The target is an FlxA-like protein from Bordetella avium. Its binding site lies along helices, where hydrophobic side chains alternate with polar ones, many of them glutamines.

Target sequence: MIIPPSGAHPYAGRLSGNKAEAQETGNEPTWQKVLRDLQRQLQMVMQQMERVRASSAAPEQKLQQLQALNNQAATIQAQIQKTLLAQAEQMRKAPA

The binder is a 65-residue minibinder with two helices.

Starting sequence: KDEIRELAELFIQYFKLIAEIFGENAKEASEEDREALEKQAEQAKENIKRVASTAKEFEEAKDED

Folding the sequences together gives this model.
């Protein structure tokens, strides 16, 4: 559930986005949206790694860039893993 | 269900790419850097196994059977 805090009108000011999730049927789980976004970020990191591998940079520079990208991907992977494990825990308690 | 399998496949592809990249760079690196790069390649292969286990646990949590 993503509701802007104070100062902003609640999502009601969005005028009921036609593609917005239905009110009560906010059944589209936020974790799926988070995973899809993280998946796209990971794909972009992988594309950057391929570009670095194909680049003409010196081997030491390629290594530094690849390690930086790997650190970024590890952060993304950790977030994905955390999201999956938390959701799996909730699914074991369903139907609550 | 399909989304979780796609995600697991993406991770597997990612860790395979890491293993290939760091393995290739190890061939061109100095001897000291080579050991570190080979360790990272091995770690990536182990991470593939962890991703598969995480996806399996998620599917078991989704299955009511």
């Amino acid at each position: 559930m993503i509701i802007p805090p104070s100062g902003a009108h609640p999502y009601a000011g969005r005028l009921s986005g036609n593609k917005a999730e239905a009110q009560e049927t906010g059944n589209e789980p936020t974790w799926q949206k988070v995973l899809r976004d993280l998946q796209r970020q990971l794909q972009m990191v992988m594309q950057q790694m391929e570009r670095v591998r194909a680049s003409s940079a010196a081997p030491e520079q390629k290594l530094q860039q690849l390690q930086a990208l790997n650190n970024q991907a590890a952060t993304i992977q950790a977030q994905i893993q955390k999201t999956l494990l938390a959701q799996a825990e909730q699914m074991r308690k369903a139907p609550a | 269900k399909d989304e979780i399998r796609e995600l697991a496949e993406l991770f597997i592809q990612y860790f395979k790419l890491i293993a290939e990249i760091f393995g290739e760079n190890a061939k061109e690196a100095s001897e000291e850097d080579r050991e570190a790069l080979e360790k990272q390649a091995e770690q990536a292969k182990e991470n593939i196994k962890r991703v598969a286990s995480t996806a399996k646990e998620f599917e078991e949590a989704k299955d009511e059977d």

All structures and binding effects here are computed, not measured. Each design modifies the template, the best design so far, and is compared with it.

## Design 1

Changing D to E at position 33, L to R at 37 and T to E at 54 is predicted to reduce affinity. In the template's second helix, L37 packs against target L63, D33 grazes it, and T54 rests on target L84 and L85. The variant cannot be placed confidently on the target. Putting charges against these leucines is a plausible cause.

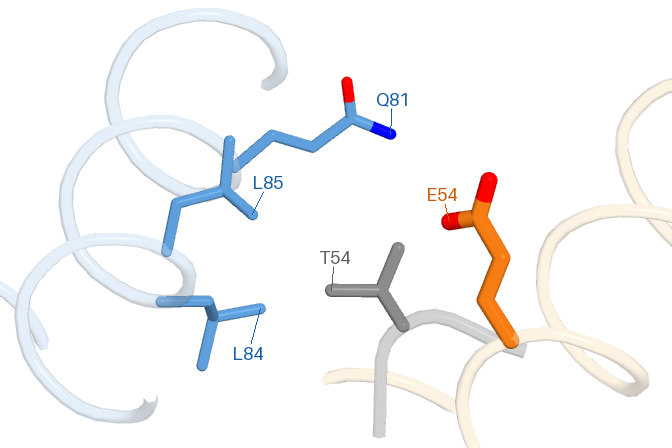
T to E at position 54 near target Q81, L84 and L85, with the old side chain gray, the new one orange and target residues blue. The close-ups each come from a single predicted structure, whose polar contacts are dashed; some don't hold up in repeat predictions, and the text doesn't count them.

## Design 2

With Y to M at position 14, E to K at 20 and A to F at 61, the predicted verdict is an impaired binder. Template Y14 lies against target L42, M46, M49 and A73 and hydrogen-bonds to N70. Binder E20 pairs with target R53, and binder A61 touches target A88. No reliable binding arrangement emerges, so a lost ring, reversed charge or added bulk could each be responsible.

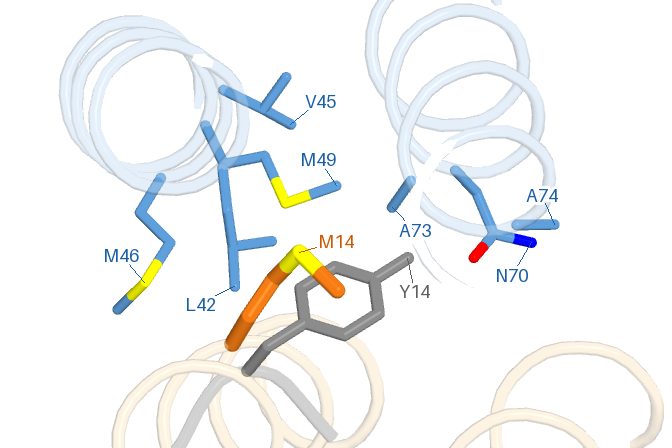
Y to M at position 14, with target L42, M46, M49, N70 and A73.

## Design 3

With N to I at position 25, predicted affinity increases. The asparagine, in the first helix, only brushes target L66, while the isoleucine packs against target K62. Lysine's hydrocarbon stem probably suits a nonpolar neighbor. Binder E28 also reaches target P59, although binder F15 leaves target Q77. This design becomes the template.

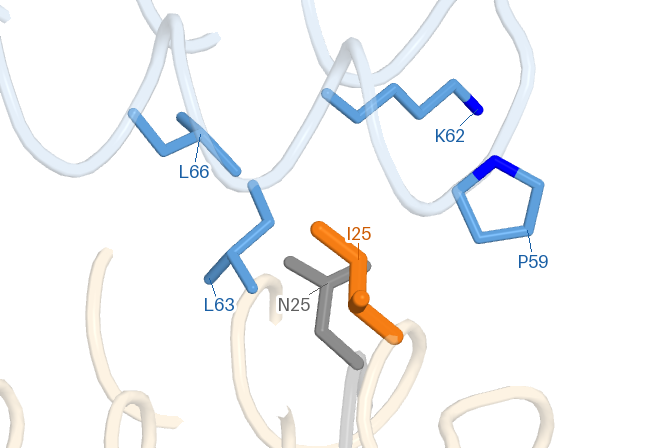
N to I at position 25, with target P59, K62, L63 and L66.

## Design 4

When F to Y at position 22 is applied, binding should persist about unchanged. The ring keeps target L66 and adds L63, but binder Q40 and N47 lose hydrogen bonds to target N70 and Q77. Gains and losses may cancel, and the template stays.

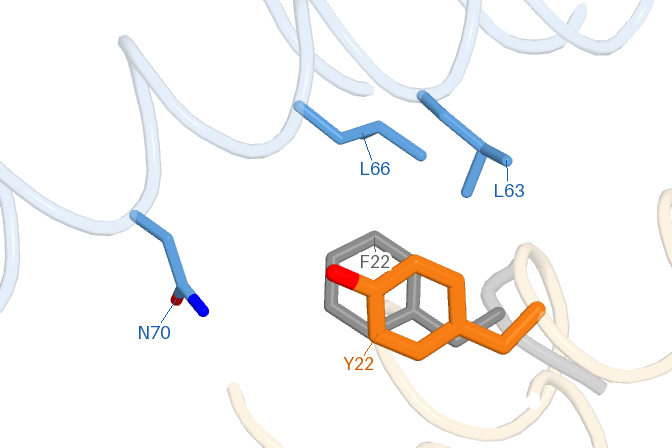
F to Y at position 22, with target L63, L66 and N70.

## Design 5

Given K to S at position 1 and A to Q at 36, predicted binding rises. Position 1 has no lasting target contact in either form, and position 36 only skims target Q67 before and after. The contacts do not explain the gain. Both substitutions are carried forward.

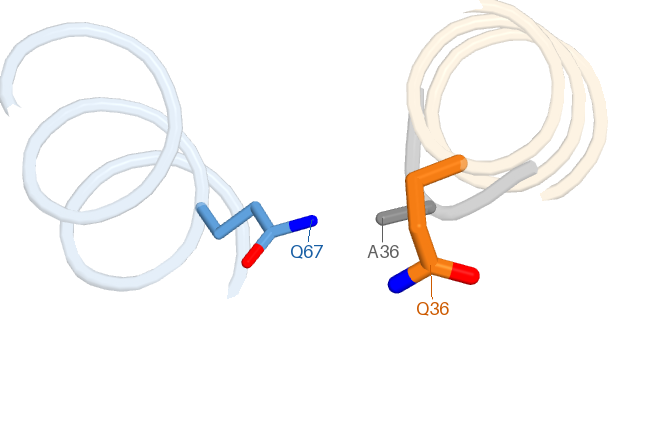
A to Q at position 36, beside target Q67.

## Design 6

Where L to E at position 10, F to Y at 11 and Q to L at 40 are made, predicted affinity falls steeply. Binder E10 hydrogen-bonds to target Q39 but gives up the leucine's packing on L42 and Q43. Binder Y11 keeps target I80 while losing L42 and Q77. Binder L40 packs against target N70 where the glutamine made a hydrogen bond. Uncovering the hydrophobic target L42 is a likely cost.

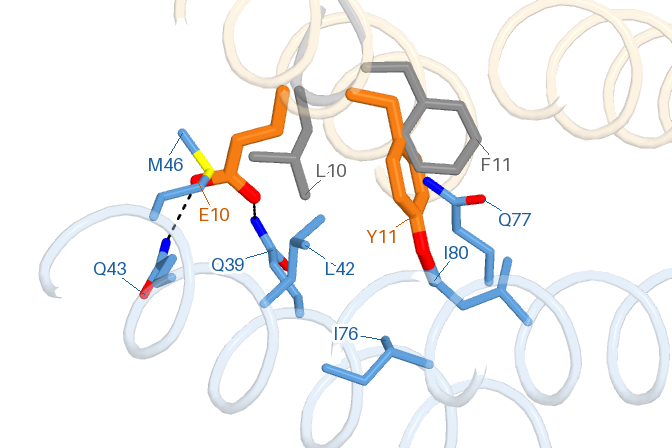
L to E at position 10 and F to Y at 11, with target Q39, L42, Q43, Q77 and I80.

## Design 7

The combination of E to I at position 3, D to E at 33 and A to V at 61 is predicted to enhance affinity. Position 3 moves from target W31 and Q32 onto L35 and R36, and binder E6 gains a hydrogen bond to target Q39. Position 61 keeps target M91 and trades A88 for R92. Position 33 remains near the like-charged target E60. Nonpolar packing on leucine and the arginine stems may help, and all three substitutions enter the template.

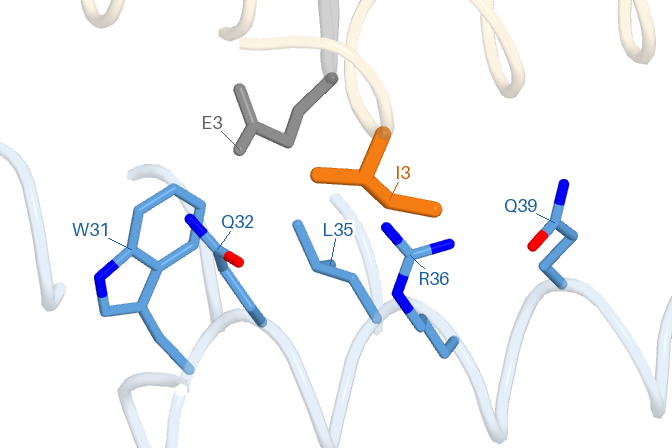
E to I at position 3, with target W31, Q32, L35, R36 and Q39.

## Design 8

F to Q at position 11, E to Q at 20 and F to W at 22 yield a poorer predicted binder. Binder Q11 hardly reaches target L42, Q77 and I80, which the phenylalanine covered. Position 20 exchanges its salt bridge to target R53 for a hydrogen bond. Binder W22 spreads from target L66 onto L63, Q67 and N70, but any benefit is apparently outweighed.

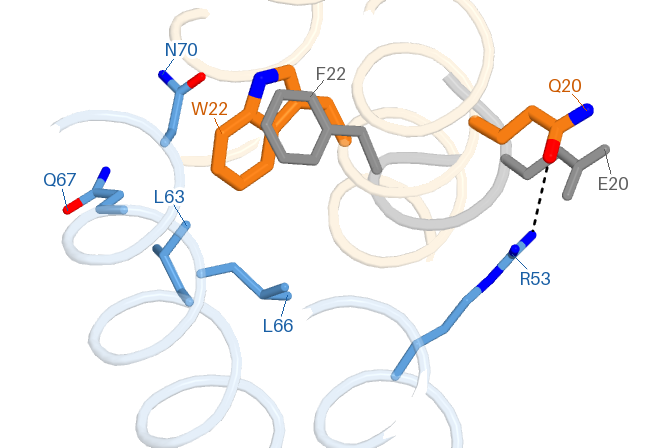
F to W at position 22 and E to Q at 20, with target R53, L63, L66, Q67 and N70.

## Design 9

With L to M at position 10 and T to V at 54, affinity is expected to decrease sharply. Binder M10 keeps target Q39, L42 and Q43 but loses M46. Binder V54 packs against target Q81, L84 and L85 as threonine does, yet lacks the hydroxyl that hydrogen-bonds to Q81. This design alone cannot separate the two losses.

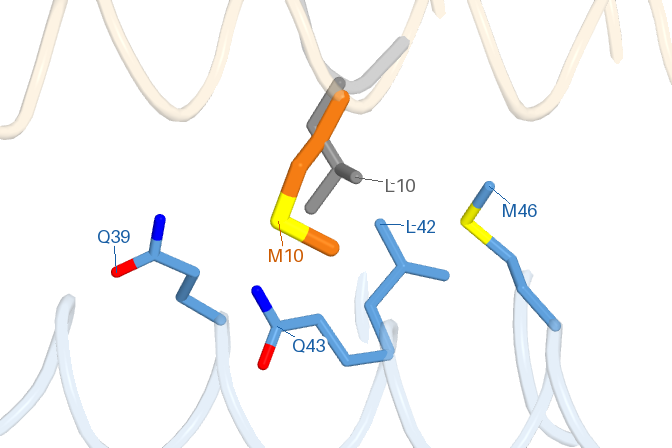
L to M at position 10, with target Q39, L42, Q43 and M46.

## Design 10

When Q to L at position 40 is applied alone, predicted binding strengthens. The leucine keeps the packing on target Q67 but drops the hydrogen bonds to N70, while binder V51 gains target I80. Exposed hydrogen bonds compete with water, so those may have been worth little. This becomes the template, and it suggests that design 6 suffered from positions 10 or 11.

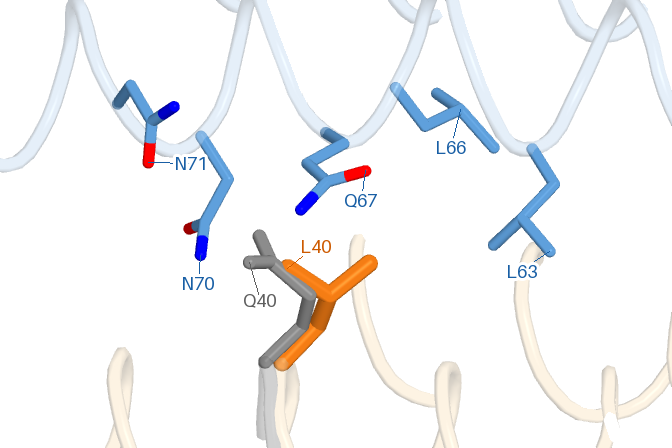
Q to L at position 40, with target L63, L66, Q67 and N70.

## Design 11

Given I to M at position 4, L to F at 17 and F to Y at 58, modelled binding drops. Binder M4 settles on target L84 as binder Y58 loses it, and binder F17 keeps the leucine's partners, target M46, M49 and E50. Binder E6, L7 and L10 each lose some contact, so the bulkier side chains may shift the first helix.

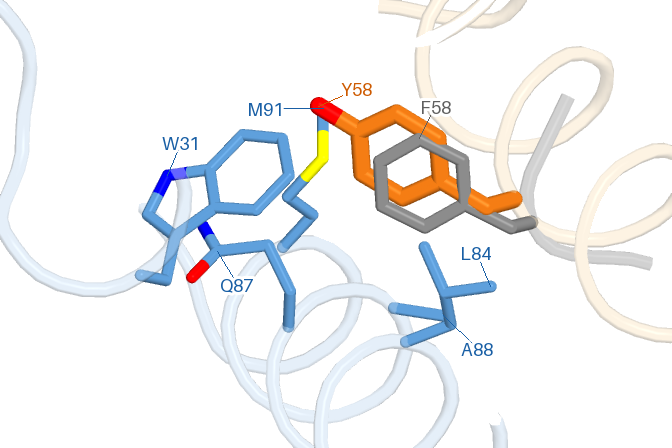
F to Y at position 58, with target W31, L84, Q87, A88 and M91.

## Design 12

Where Q to E at position 13, R to T at 50 and A to R at 55 are made, predicted affinity plunges. Position 13 still skims target M46, position 50 still meets target Q81, and position 55 loses its slight touch on target L84. These small changes explain little. More telling, perhaps, binder V51 leaves target I80 and binder T54 loses its hydrogen bond to target Q81.

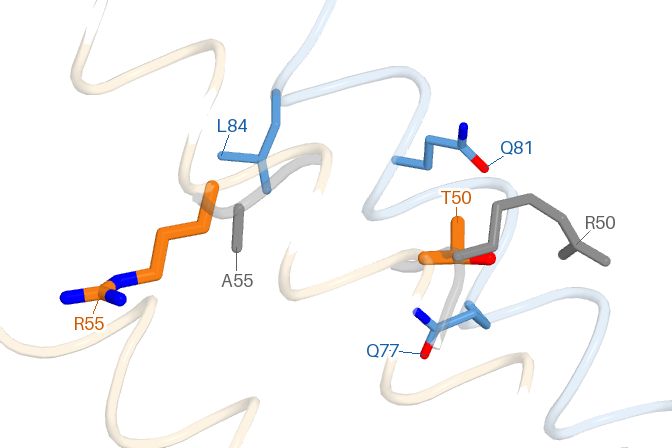
R to T at position 50 and A to R at 55, with target Q77, Q81 and L84.

## Design 13

D to F at position 65 is predicted to be roughly neutral. The ring packs against target M91 and P95, which the aspartate only grazes. At the binder's probably mobile end, extra packing may count for little. The template stays.

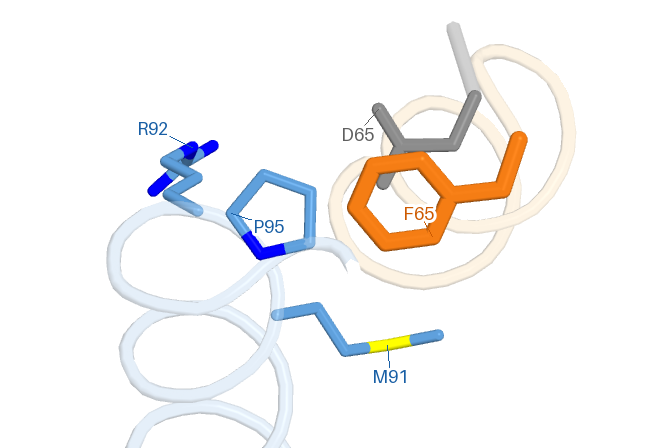
D to F at position 65, with target M91, R92 and P95.

## Design 14

For E to M at position 20, E to R at 28 and L to V at 40, the predicted verdict is a severely impaired binder. Binder M20 touches target R53 without the salt bridge, and binder R28 leaves target P59. Binder V40 keeps target Q67 and adds packing and a backbone hydrogen bond with N70. The shift toward positive charge near target R53 and K62 may be the main cost.

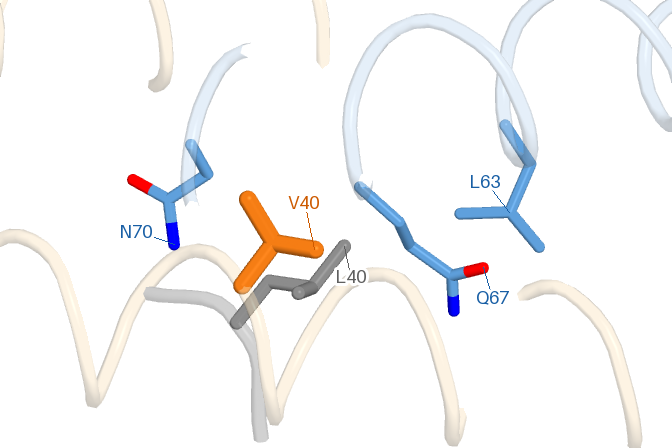
L to V at position 40, with target L63, Q67 and N70.

## Design 15

With L to M at position 10 alone, predicted affinity stays about level. Methionine, similarly sized and nonpolar, here keeps the leucine's contacts with target Q39, L42, Q43 and M46. The template retains leucine. The result points to T to V at position 54 as the likelier problem in design 9, although the template has changed since.

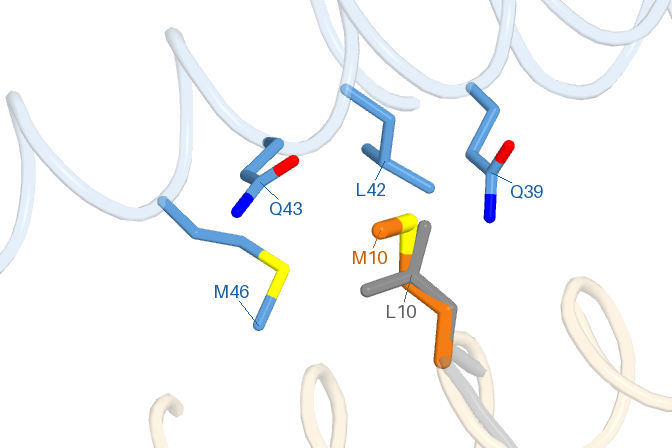
L to M at position 10, with target Q39, L42, Q43 and M46.

## Design 16

When I to V at position 4, I to V at 21 and D to Q at 65 are applied, binding should strengthen. Position 4 remains marginal, binder V21 keeps target R53 and L66 but releases M49, and binder Q65 packs against target M91. Binder E24 and I25 gain packing on target R53 and K62, while binder Y14 loses its hydrogen bond to target N70. Smaller side chains may let the first helix settle, though no substitution is isolated. All three are kept.

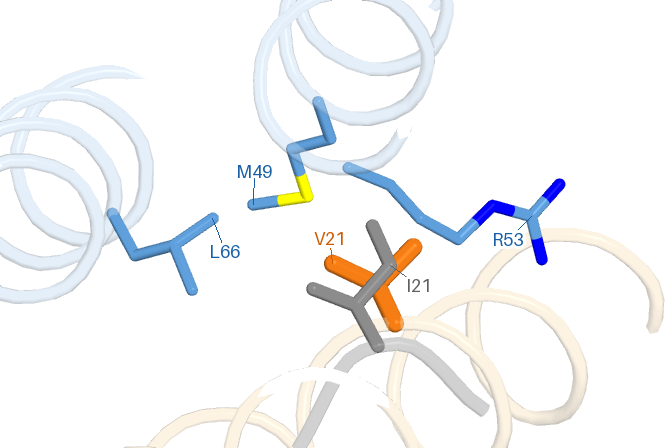
I to V at position 21, with target M49, R53 and L66.

## What the target wants

Design 16 is the best overall, with a confidently modelled interface and far better predicted binding than the start.

Final sequence: SDIVRELAELFIQYFKLIAEVFGEIAKEASEEEREQLEKLAEQAKENIKRVASTAKEFEEVKDEQ

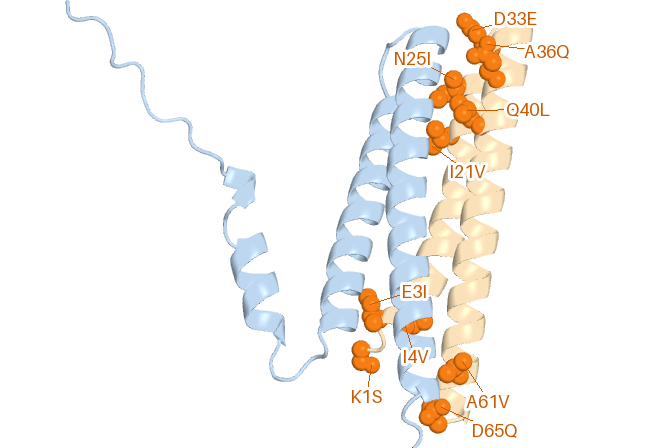
The final complex, with the target pale blue, the binder pale orange and side chains that differ from the start as orange spheres.

The predictions favor a nonpolar face on the first helix. Binder L7, L10, F11, Y14, L17 and I18 cover target L35, L42, M46, M49 and I80, and position 10 also accepts methionine. Binder V21, F22 and I25 gather around target L66. On the second helix, binder L37 meets target L63, and F58 lies against target W31, L84 and M91.

At the edges, the predictions favor aliphatic side chains against the stems of polar target residues. Isoleucine at position 25 and leucine at 40 each help alone, while I3 and V61 have only joint support. The polar features worth keeping appear to be binder T54, hydrogen-bonded to target Q81, and acidic side chains near target R53, where binder E24 makes the final salt bridge.

Designs that put charge at binder positions 10, 37 or 54, make position 11 more polar, or replace Y14 or E20 all have weaker predicted binding, though each includes other substitutions. Simply adding ring contacts, as at positions 22 and 65, brings no clear predicted gain.